The target was cytidine deaminase from Bacteroidota, or possibly one domain of it.

Target sequence: MKGVQAFNEIEDLDAESKYLVHKAKEAALNAYAPYSKFYVGAAVILDDDTVITGANYENASYPLCMCAERVTLYSAAATHPSRKVKKMAVIAHKKGQKELVTATPCGACRQVMLEFEVKQKQPIEIVMLTKESNWIIVPSCSFLLPYSFNQENLI

Starting minibinder sequence: QRYSDEEIAEVIRRLFRRDPDIANYDIDDVIYIVKMEFKQLQRRSGSNYTVDDESIEAVFDEIKAQL

Backbone model:
Amino acid sequence: MKGVQAFNEIEDLDAESKYLVHKAKEAALNAYAPYSKFYVGAAVILDDDTVITGANYENASYPLCMCAERVTLYSAAATHPSRKVKKMAVIAHKKGQKELVTATPCGACRQVMLEFEVKQKQPIEIVMLTKESNWIIVPSCSFLLPYSFNQENLI
Amino acid sequence: QRYSDEEIAEVIRRLFRRDPDIANYDIDDVIYIVKMEFKQLQRRSGSNYTVDDESIEAVFDEIKAQL
Repeated sequence: MKGVQAFNEIEDLDAESKYLVHKAKEAALNAYAPYSKFYVGAAVILDDDTVITGANYENASYPLCMCAERVTLYSAAATHPSRKVKKMAVIAHKKGQKELVTATPCGACRQVMLEFEVKQKQPIEIVMLTKESNWIIVPSCSFLLPYSFNQENLI
Repeated sequence: QRYSDEEIAEVIRRLFRRDPDIANYDIDDVIYIVKMEFKQLQRRSGSNYTVDDESIEAVFDEIKAQL
């Protein structure tokens, strides 16, 4: 895909992306996932180098489950409302395992992420681990949701 | 004010413990990561202490040699 960078190993990522992956892994340890046993962590870096983290939080009523990406973004908005998000890293592992598994945002999270990108008028880079055990950096949320519903559809 | 070598070592040991891959990163990346971790700690505590690259490298090399 044009503009998507792919890396074979975590060591090949830039330093900022490495740091965000580390913070996302740290955050995932605090996940509440009794139903799926799938621990997801996310970390964002803001335009003043503040890092905000979050982990998924499940509910017995499955529609109320909250993904790590949304926890993180909403926390960033609530605590740093004037700051822009530059980059997000997302990681996942199964409970009790250190080996990372593929973690790509779900459709609902992609819609929320795009809303942030549109509002702030600046792309958000996304760091994730793919099926082939490759790290990728996507340059904008629009790459994850190309024909999106957004504020332009409502004017 | 600067962070002491002991304070730098504490951060680096915690990073290695939580993320062993960091021991294999290029030194410039390690320096960036350690500085960022101190920046987050400063935001929580309100401190304005600094850390320099040379101190980070020296402490990192010492800890890595002990592994």

All structures and outcomes here were computed by a model, and none has been tested experimentally.

The first step swapped I to Y at position 33, in the binder's third helix. The variant was predicted to be far less able to bind the target. I33 had rested against the target's Y19, and the tyrosine reached the target's K18 as well. However, binder residues L15, R18 and D19 lost their hold on the target's H22, E26 and K25, respectively. I suspect the ring was too bulky and levered that part of the binder away. The starting design remained the running best.

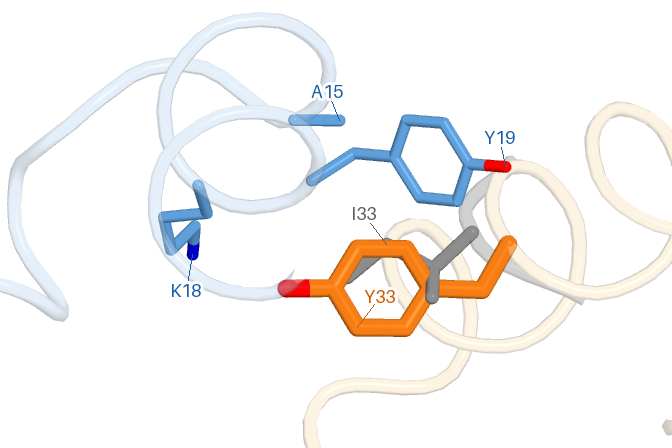
I to Y at position 33, with the old side chain in gray, the new one in orange and the target's A15, K18 and Y19 in blue. These views use one predicted model apiece and draw its polar contacts as dashes; some don't hold up in repeat predictions, and the text doesn't count them.

Next came I to V at position 63, in the fourth helix. As I read the prediction, this was a non-event for binding. Neither side chain made lasting contact with the target, and the binder apparently tolerated losing a methylene group there. The swap was not kept.

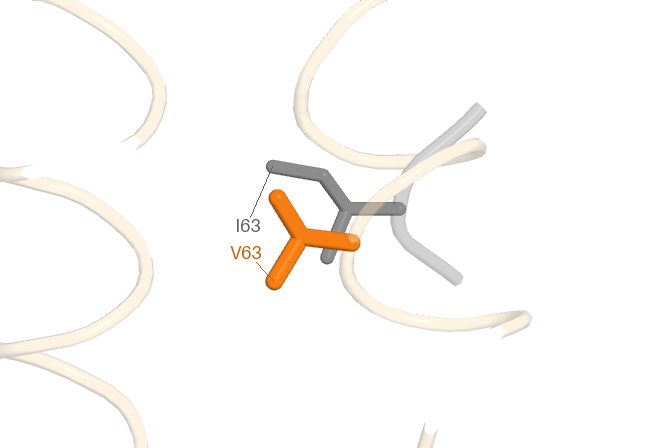
I to V at position 63, with no target residue near enough to show.

Its neighbor was then changed, K to R at position 64. The predicted effect was that binding got neither stronger nor weaker. One long, positive side chain replaced another at a spot where neither engaged the target, so the starting design stood.

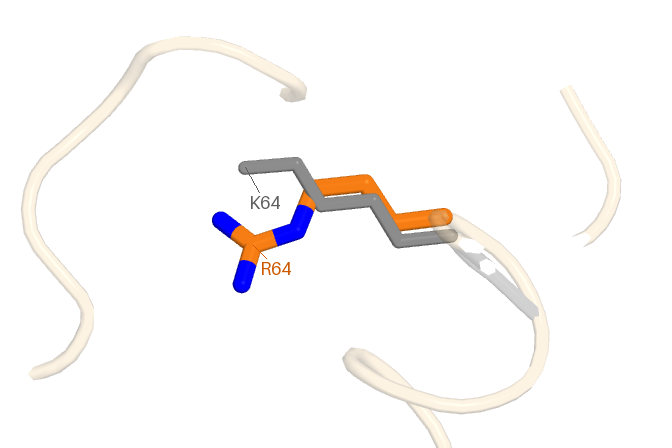
K to R at position 64, with no target residue within drawing range.

The following step swapped E to V at position 37, in the third helix. Predicted binding fell far short of the running best. The binder's E37 had hydrogen-bonded to the target's Y19 and formed a salt bridge with its K23, despite lying near the like-charged E26. Valine can make neither interaction, which may be why the model could not place this variant on the target with confidence. E37 stayed.

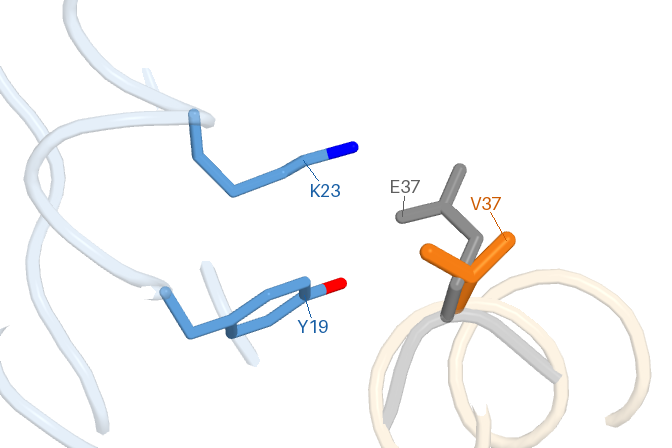
E to V at position 37, with the variant overlaid on the earlier pose beside the target's Y19 and K23.

Then came Y to L at position 32, in the same helix. This was expected to leave the binder less able to bind. The tyrosine had lain across the target's A15 and E16, whereas leucine reached only A15. The binder's M36 picked up both residues but gave up the target's D49. The broad ring seemed to cover this stretch of target helix better, and it was retained.

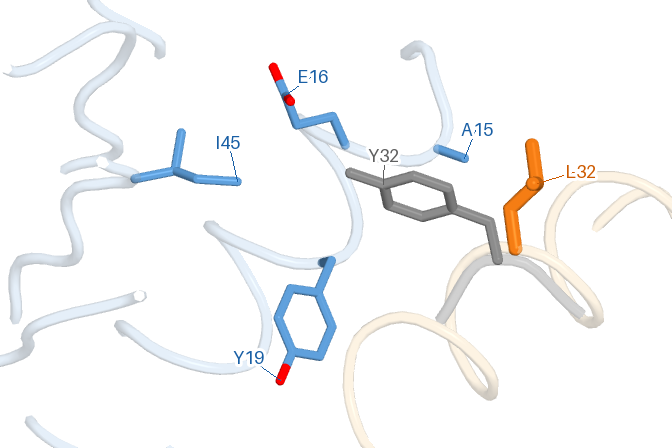
Y to L at position 32, near the target's A15, E16, Y19 and I45.

Two swaps in the first helix came together, L to K at position 15 and R to H at position 18. By my reading of the model, they were a heavy loss for predicted binding. Like the leucine, K15 leaned on the target's H22, and it added a hydrogen bond there and a salt bridge to the target's E26. It also brought positive charge close to the target's K23. The binder's H18 merely touched E26, where arginine had formed a salt bridge. Either the repulsion or the loss of arginine could have been responsible, and both swaps were dropped.

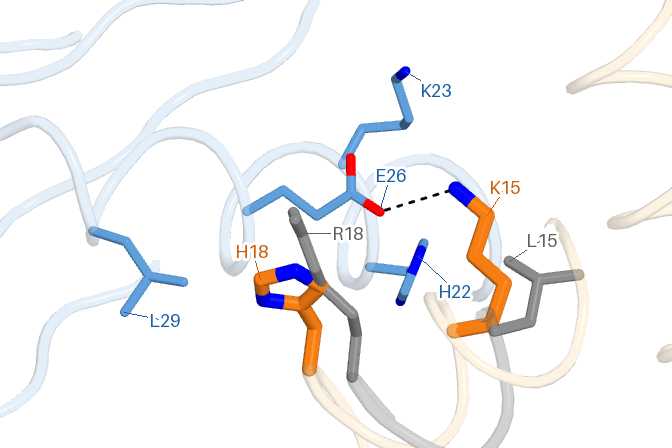
L to K at position 15 and R to H at position 18, facing the target's H22, K23, E26 and L29.

The next step paired I to Q at position 22, in the second helix, with Q to W at position 40, in the third. The predicted result was much weaker binding. The binder's I22 had only grazed the target's H22, but Q40 had hydrogen-bonded to the backbone of the target's D49 and V51 while lying against V51. Neither replacement held a steady contact. A glutamine amide can both donate and accept hydrogen bonds at a strand edge, which tryptophan cannot mimic. That made position 40 my main suspect, though it was not changed alone. Neither swap was kept.

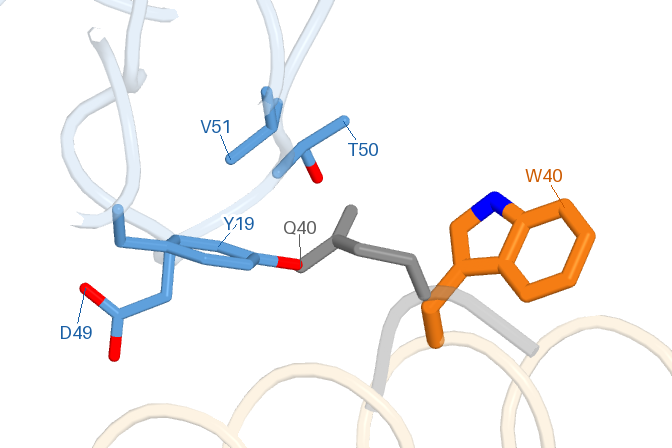
Q to W at position 40, beside the target's Y19, D49, T50 and V51.

Position 15 was then changed on its own, L to M. This variant's modelled binding outperformed the running best. Methionine sat against the target's H22 as leucine had, and the binder's D19 now pressed against the target's K25, already its salt-bridge partner. A flexible, uncharged side chain may have fitted the histidine ring more comfortably and let the nearby loop settle. This design became the running best.

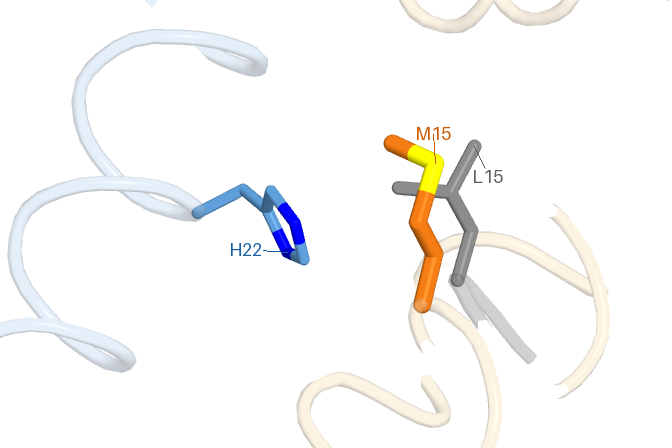
L to M at position 15, against the target's H22.

On that background came R to G at position 17, in the first helix, with I to L at position 33. The variant was predicted to be less able to bind. The binder's R17 had just brushed the target's K98, and glycine touched nothing. L33 kept the target's Y19 and added its A15, but the binder's D19 lost its packing against the target's K25, and D21 lost a salt bridge to it. Glycine may have loosened the helix, or leucine may have altered how the binder sat. Both were discarded.

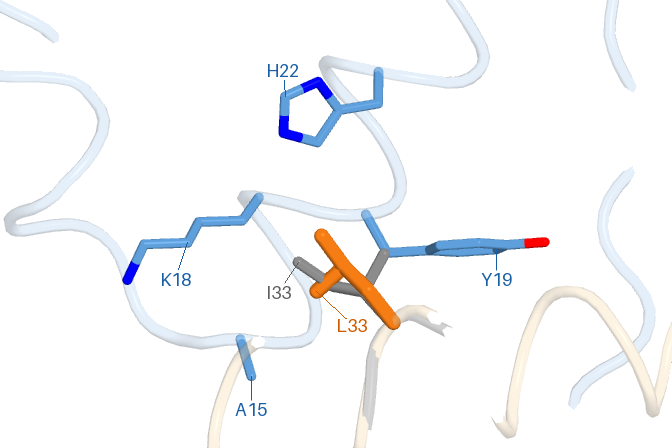
I to L at position 33, among the target's A15, K18, Y19 and H22.

The next step made two swaps in the third helix, M to L at position 36 and R to L at position 43. I read the computed result as a loss for binding. L36 kept methionine's contacts with the target's Y19 and D49 and also reached its I45. L43 still lay against the target's T50, but lacked arginine's hydrogen bonds to that residue and to the backbone of the target's D48. Those missing bonds seemed the likelier cost, and the running best was unchanged.

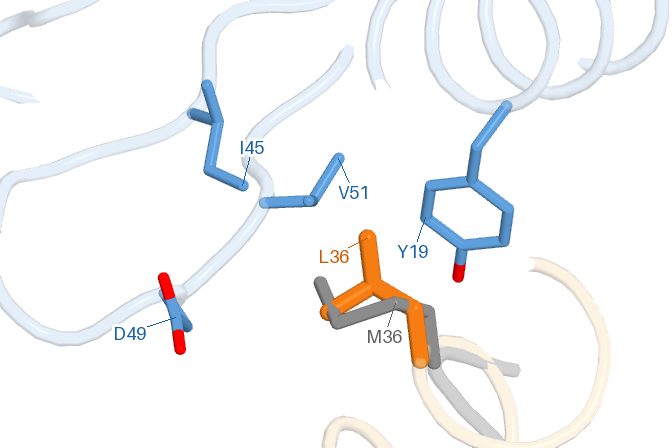
M to L at position 36, near the target's Y19, I45, D49 and V51.

Then Q to N at position 40 was combined with R to M at position 43. Binding was predicted to get weaker. The shorter amide preserved the hydrogen bonds to the backbone of the target's D49 and V51, and additionally touched its T50. M43 rested on T50 without hydrogen-bonding to it or to the target's D48. This again suggested that position 43 needed a donor, although the asparagine could have contributed. Neither swap went forward.

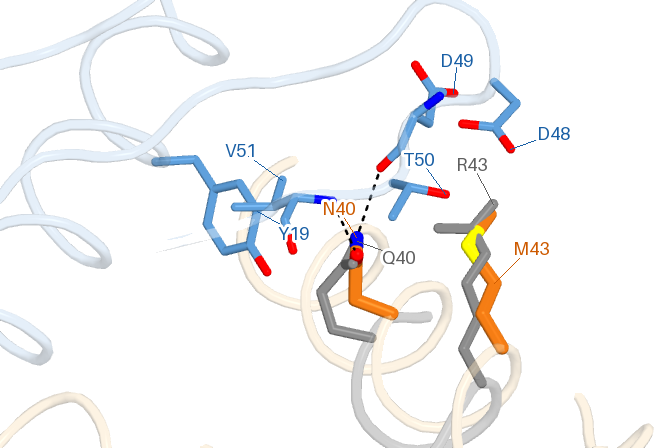
Q to N at position 40 and R to M at position 43, alongside the target's Y19, D48, D49, T50 and V51.

The following step joined D to R at position 19, in the loop after the first helix, with R to K at position 43. Modelled binding badly underperformed the running best. K43 retained arginine's contacts and added a salt bridge to the target's D48. The binder's R19, however, gave up aspartate's salt bridge with the target's K25 and hydrogen bond to its H22, pairing with its E26 instead. The binder's M15 and I22 also came away from H22. The charge reversal looked the more damaging change, though the two were not separated, and both were dropped.

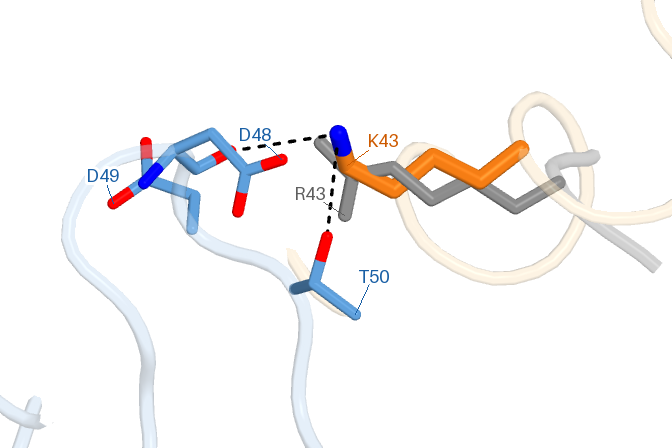
R to K at position 43, next to the target's D48, D49 and T50.

A single swap followed, V to I at position 11, in the first helix. The variant was predicted to be about as able to bind as before. Neither residue had a persistent partner on the target, so the extra carbon had little to offer the interface. Valine stayed.

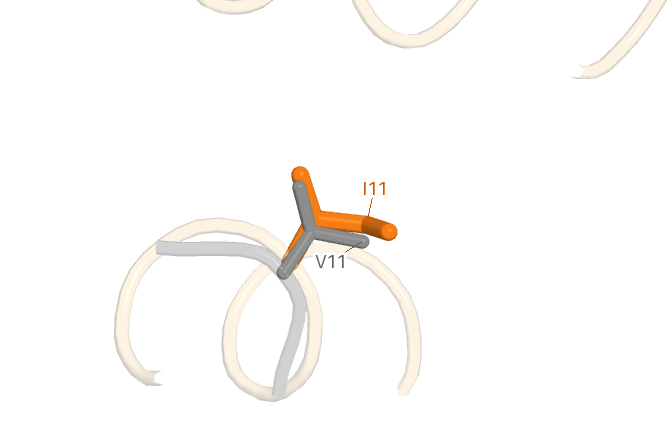
V to I at position 11, with no target residue close enough to appear.

Next, Y to K at position 32 came with I to T at position 33. To my eye, the prediction showed a severe loss for binding. The original pair had covered the target's A15, E16 and Y19, and without them the model found no reliable placement for the binder. Trading adjacent hydrophobic side chains for polar ones probably stripped away too much of the central packing surface. The pair was not adopted.

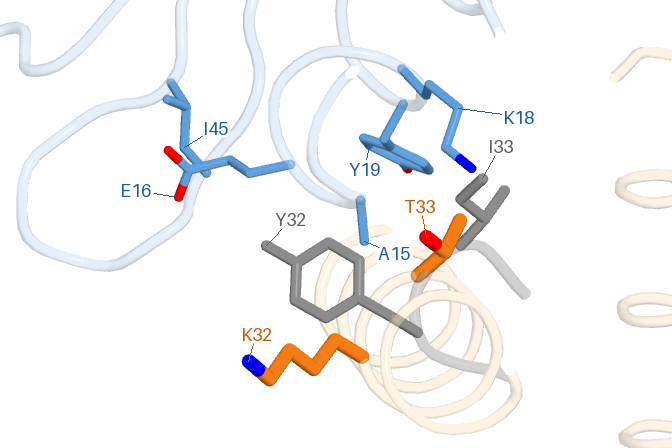
Y to K at position 32 and I to T at position 33, shown with the target's A15, E16, K18, Y19 and I45.

Back in the first helix, R to A at position 17 was paired with R to I at position 18. The computed effect was that binding got stronger. The binder's A17, like the arginine, made only glancing contact with the target's K98. I18 gave up the salt bridge to the target's E26 but lay against its H22, K25 and E26 together. Isoleucine can nestle against a histidine ring and the carbon stems of charged residues, and that wider contact plausibly outweighed the lost bridge. Alanine may also have helped by favoring the helix, so I could not credit either swap alone. Both were carried into the new running best.

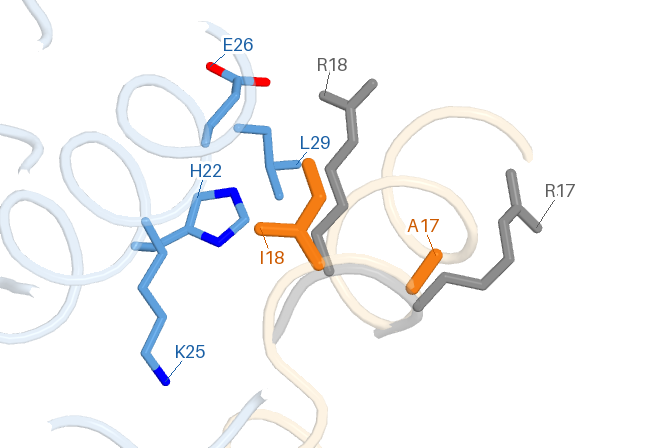
R to I at position 18 and R to A at position 17, by the target's H22, K25, E26 and L29.

I to V at position 63 was then repeated on this background. Predicted binding ran level with the running best. As before, neither side chain engaged the target, and isoleucine remained.

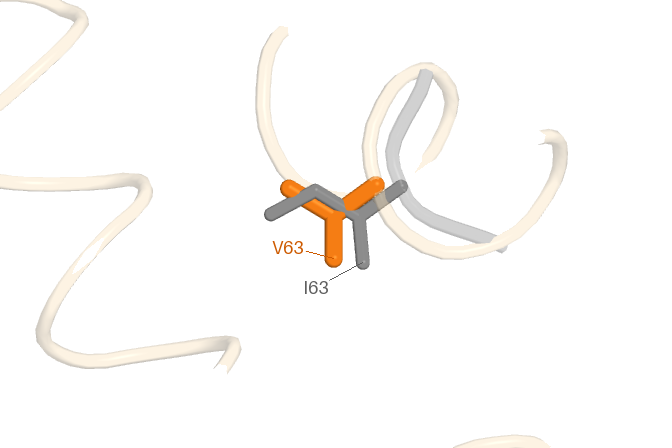
I to V at position 63 in the updated binder, with no target residue in range.

The next step combined I to L at position 22 with E to M at position 37. The variant was expected to be much less able to bind. The binder's I22 had by now settled against the target's H22, and E37 had held its Y19 and K23, but neither replacement kept a steady contact. The binder shifted position, its M15 and I18 leaving H22 while its E62 paired with K23 instead. Together with the earlier valine, this suggested that position 37 needed its carboxylate, although the leucine may have added to the damage. Both swaps were dropped.

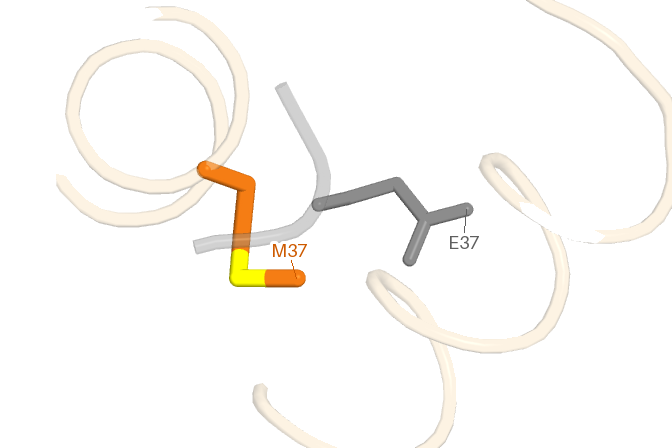
E to M at position 37, with the old binder overlaid on the new pose and no target residue near enough to draw.

M to L at position 36 returned, now with N to R at position 48, in the loop after the third helix. I took the prediction to mean no real change in binding. Leucine matched methionine's contacts with the target's Y19 and D49, while position 48 stayed clear of the target. Packing against the target's K18 passed from the binder's D29 to its I33. The pair was not kept, but the apparent tolerance for L36 pointed further toward position 43 as the trouble in its earlier pairing.

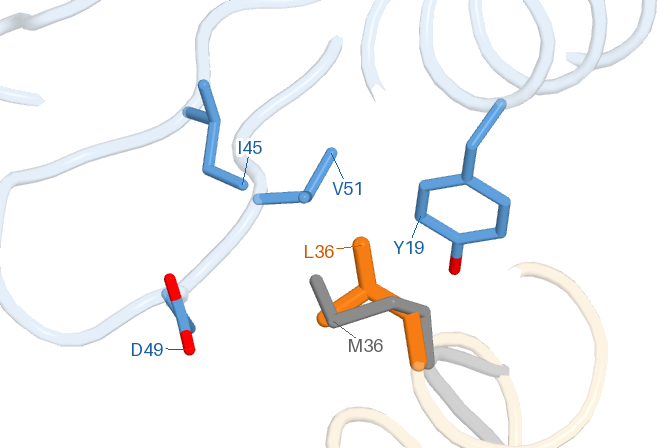
M to L at position 36, from the variant with R48, beside the target's Y19, I45, D49 and V51.

M to L at position 36 was also combined with E to R at position 57, in the fourth helix. Binding was expected to be neither stronger nor weaker. Leucine again lay against the target's Y19 and D49, with the same handover at its K18. The reversed charge at position 57 had no steady partner on the target, and the running best stood.

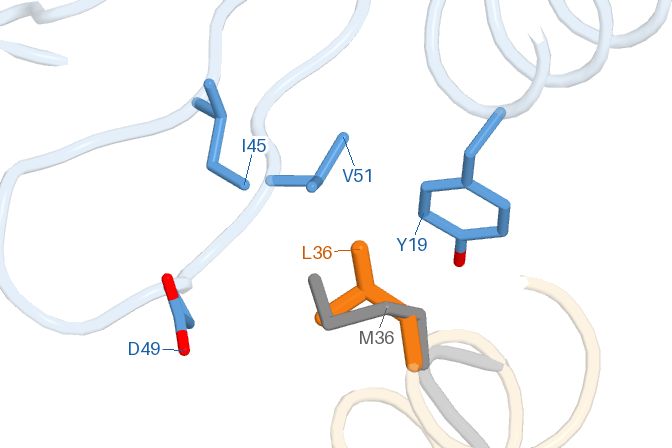
M to L at position 36, from the variant with R57, near the target's Y19, I45, D49 and V51.

The best design overall carried three swaps, all in the first helix: L to M at position 15, R to A at position 17 and R to I at position 18. It was predicted to bind better than the starting design, and its interface was modelled with confidence.

Final sequence: QRYSDEEIAEVIRRMFAIDPDIANYDIDDVIYIVKMEFKQLQRRSGSNYTVDDESIEAVFDEIKAQL

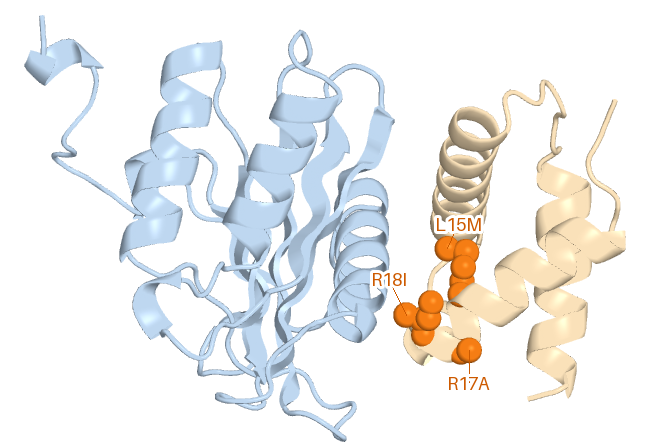
The whole final complex, with the target in pale blue, the binder in pale orange and the side chains that differ from the start as orange spheres.

Taken together, the predictions favored hydrophobic side chains around the target's H22, namely methionine at binder position 15 and isoleucine at 18 and 22, with aspartate at 19 to pair with the target's K25. Along the target's A15, E16 and Y19, they favored an aromatic ring at binder position 32, isoleucine at 33, and methionine or leucine at 36. Glutamate at binder position 37 suited the target's Y19 and K23. The target's loop and strand from D48 to V51 appeared to want hydrogen bonds, supplied by the binder's Q40 and R43. The binder's D29 and K39 added salt bridges to the target's K18 and D49, though neither was varied. Swaps at binder positions 11, 48, 57, 63 and 64, away from the interface, made little apparent difference.

The clearest things to avoid, on these predictions, were a bulky ring at binder position 33, valine at 37 and a smaller side chain such as leucine at 32. With less certainty, because the swaps came in pairs, they also argued against positive charge at 15 or 19, glycine at 17, polar residues at both 32 and 33, methionine at 37, tryptophan at 40 and a nonpolar residue at 43.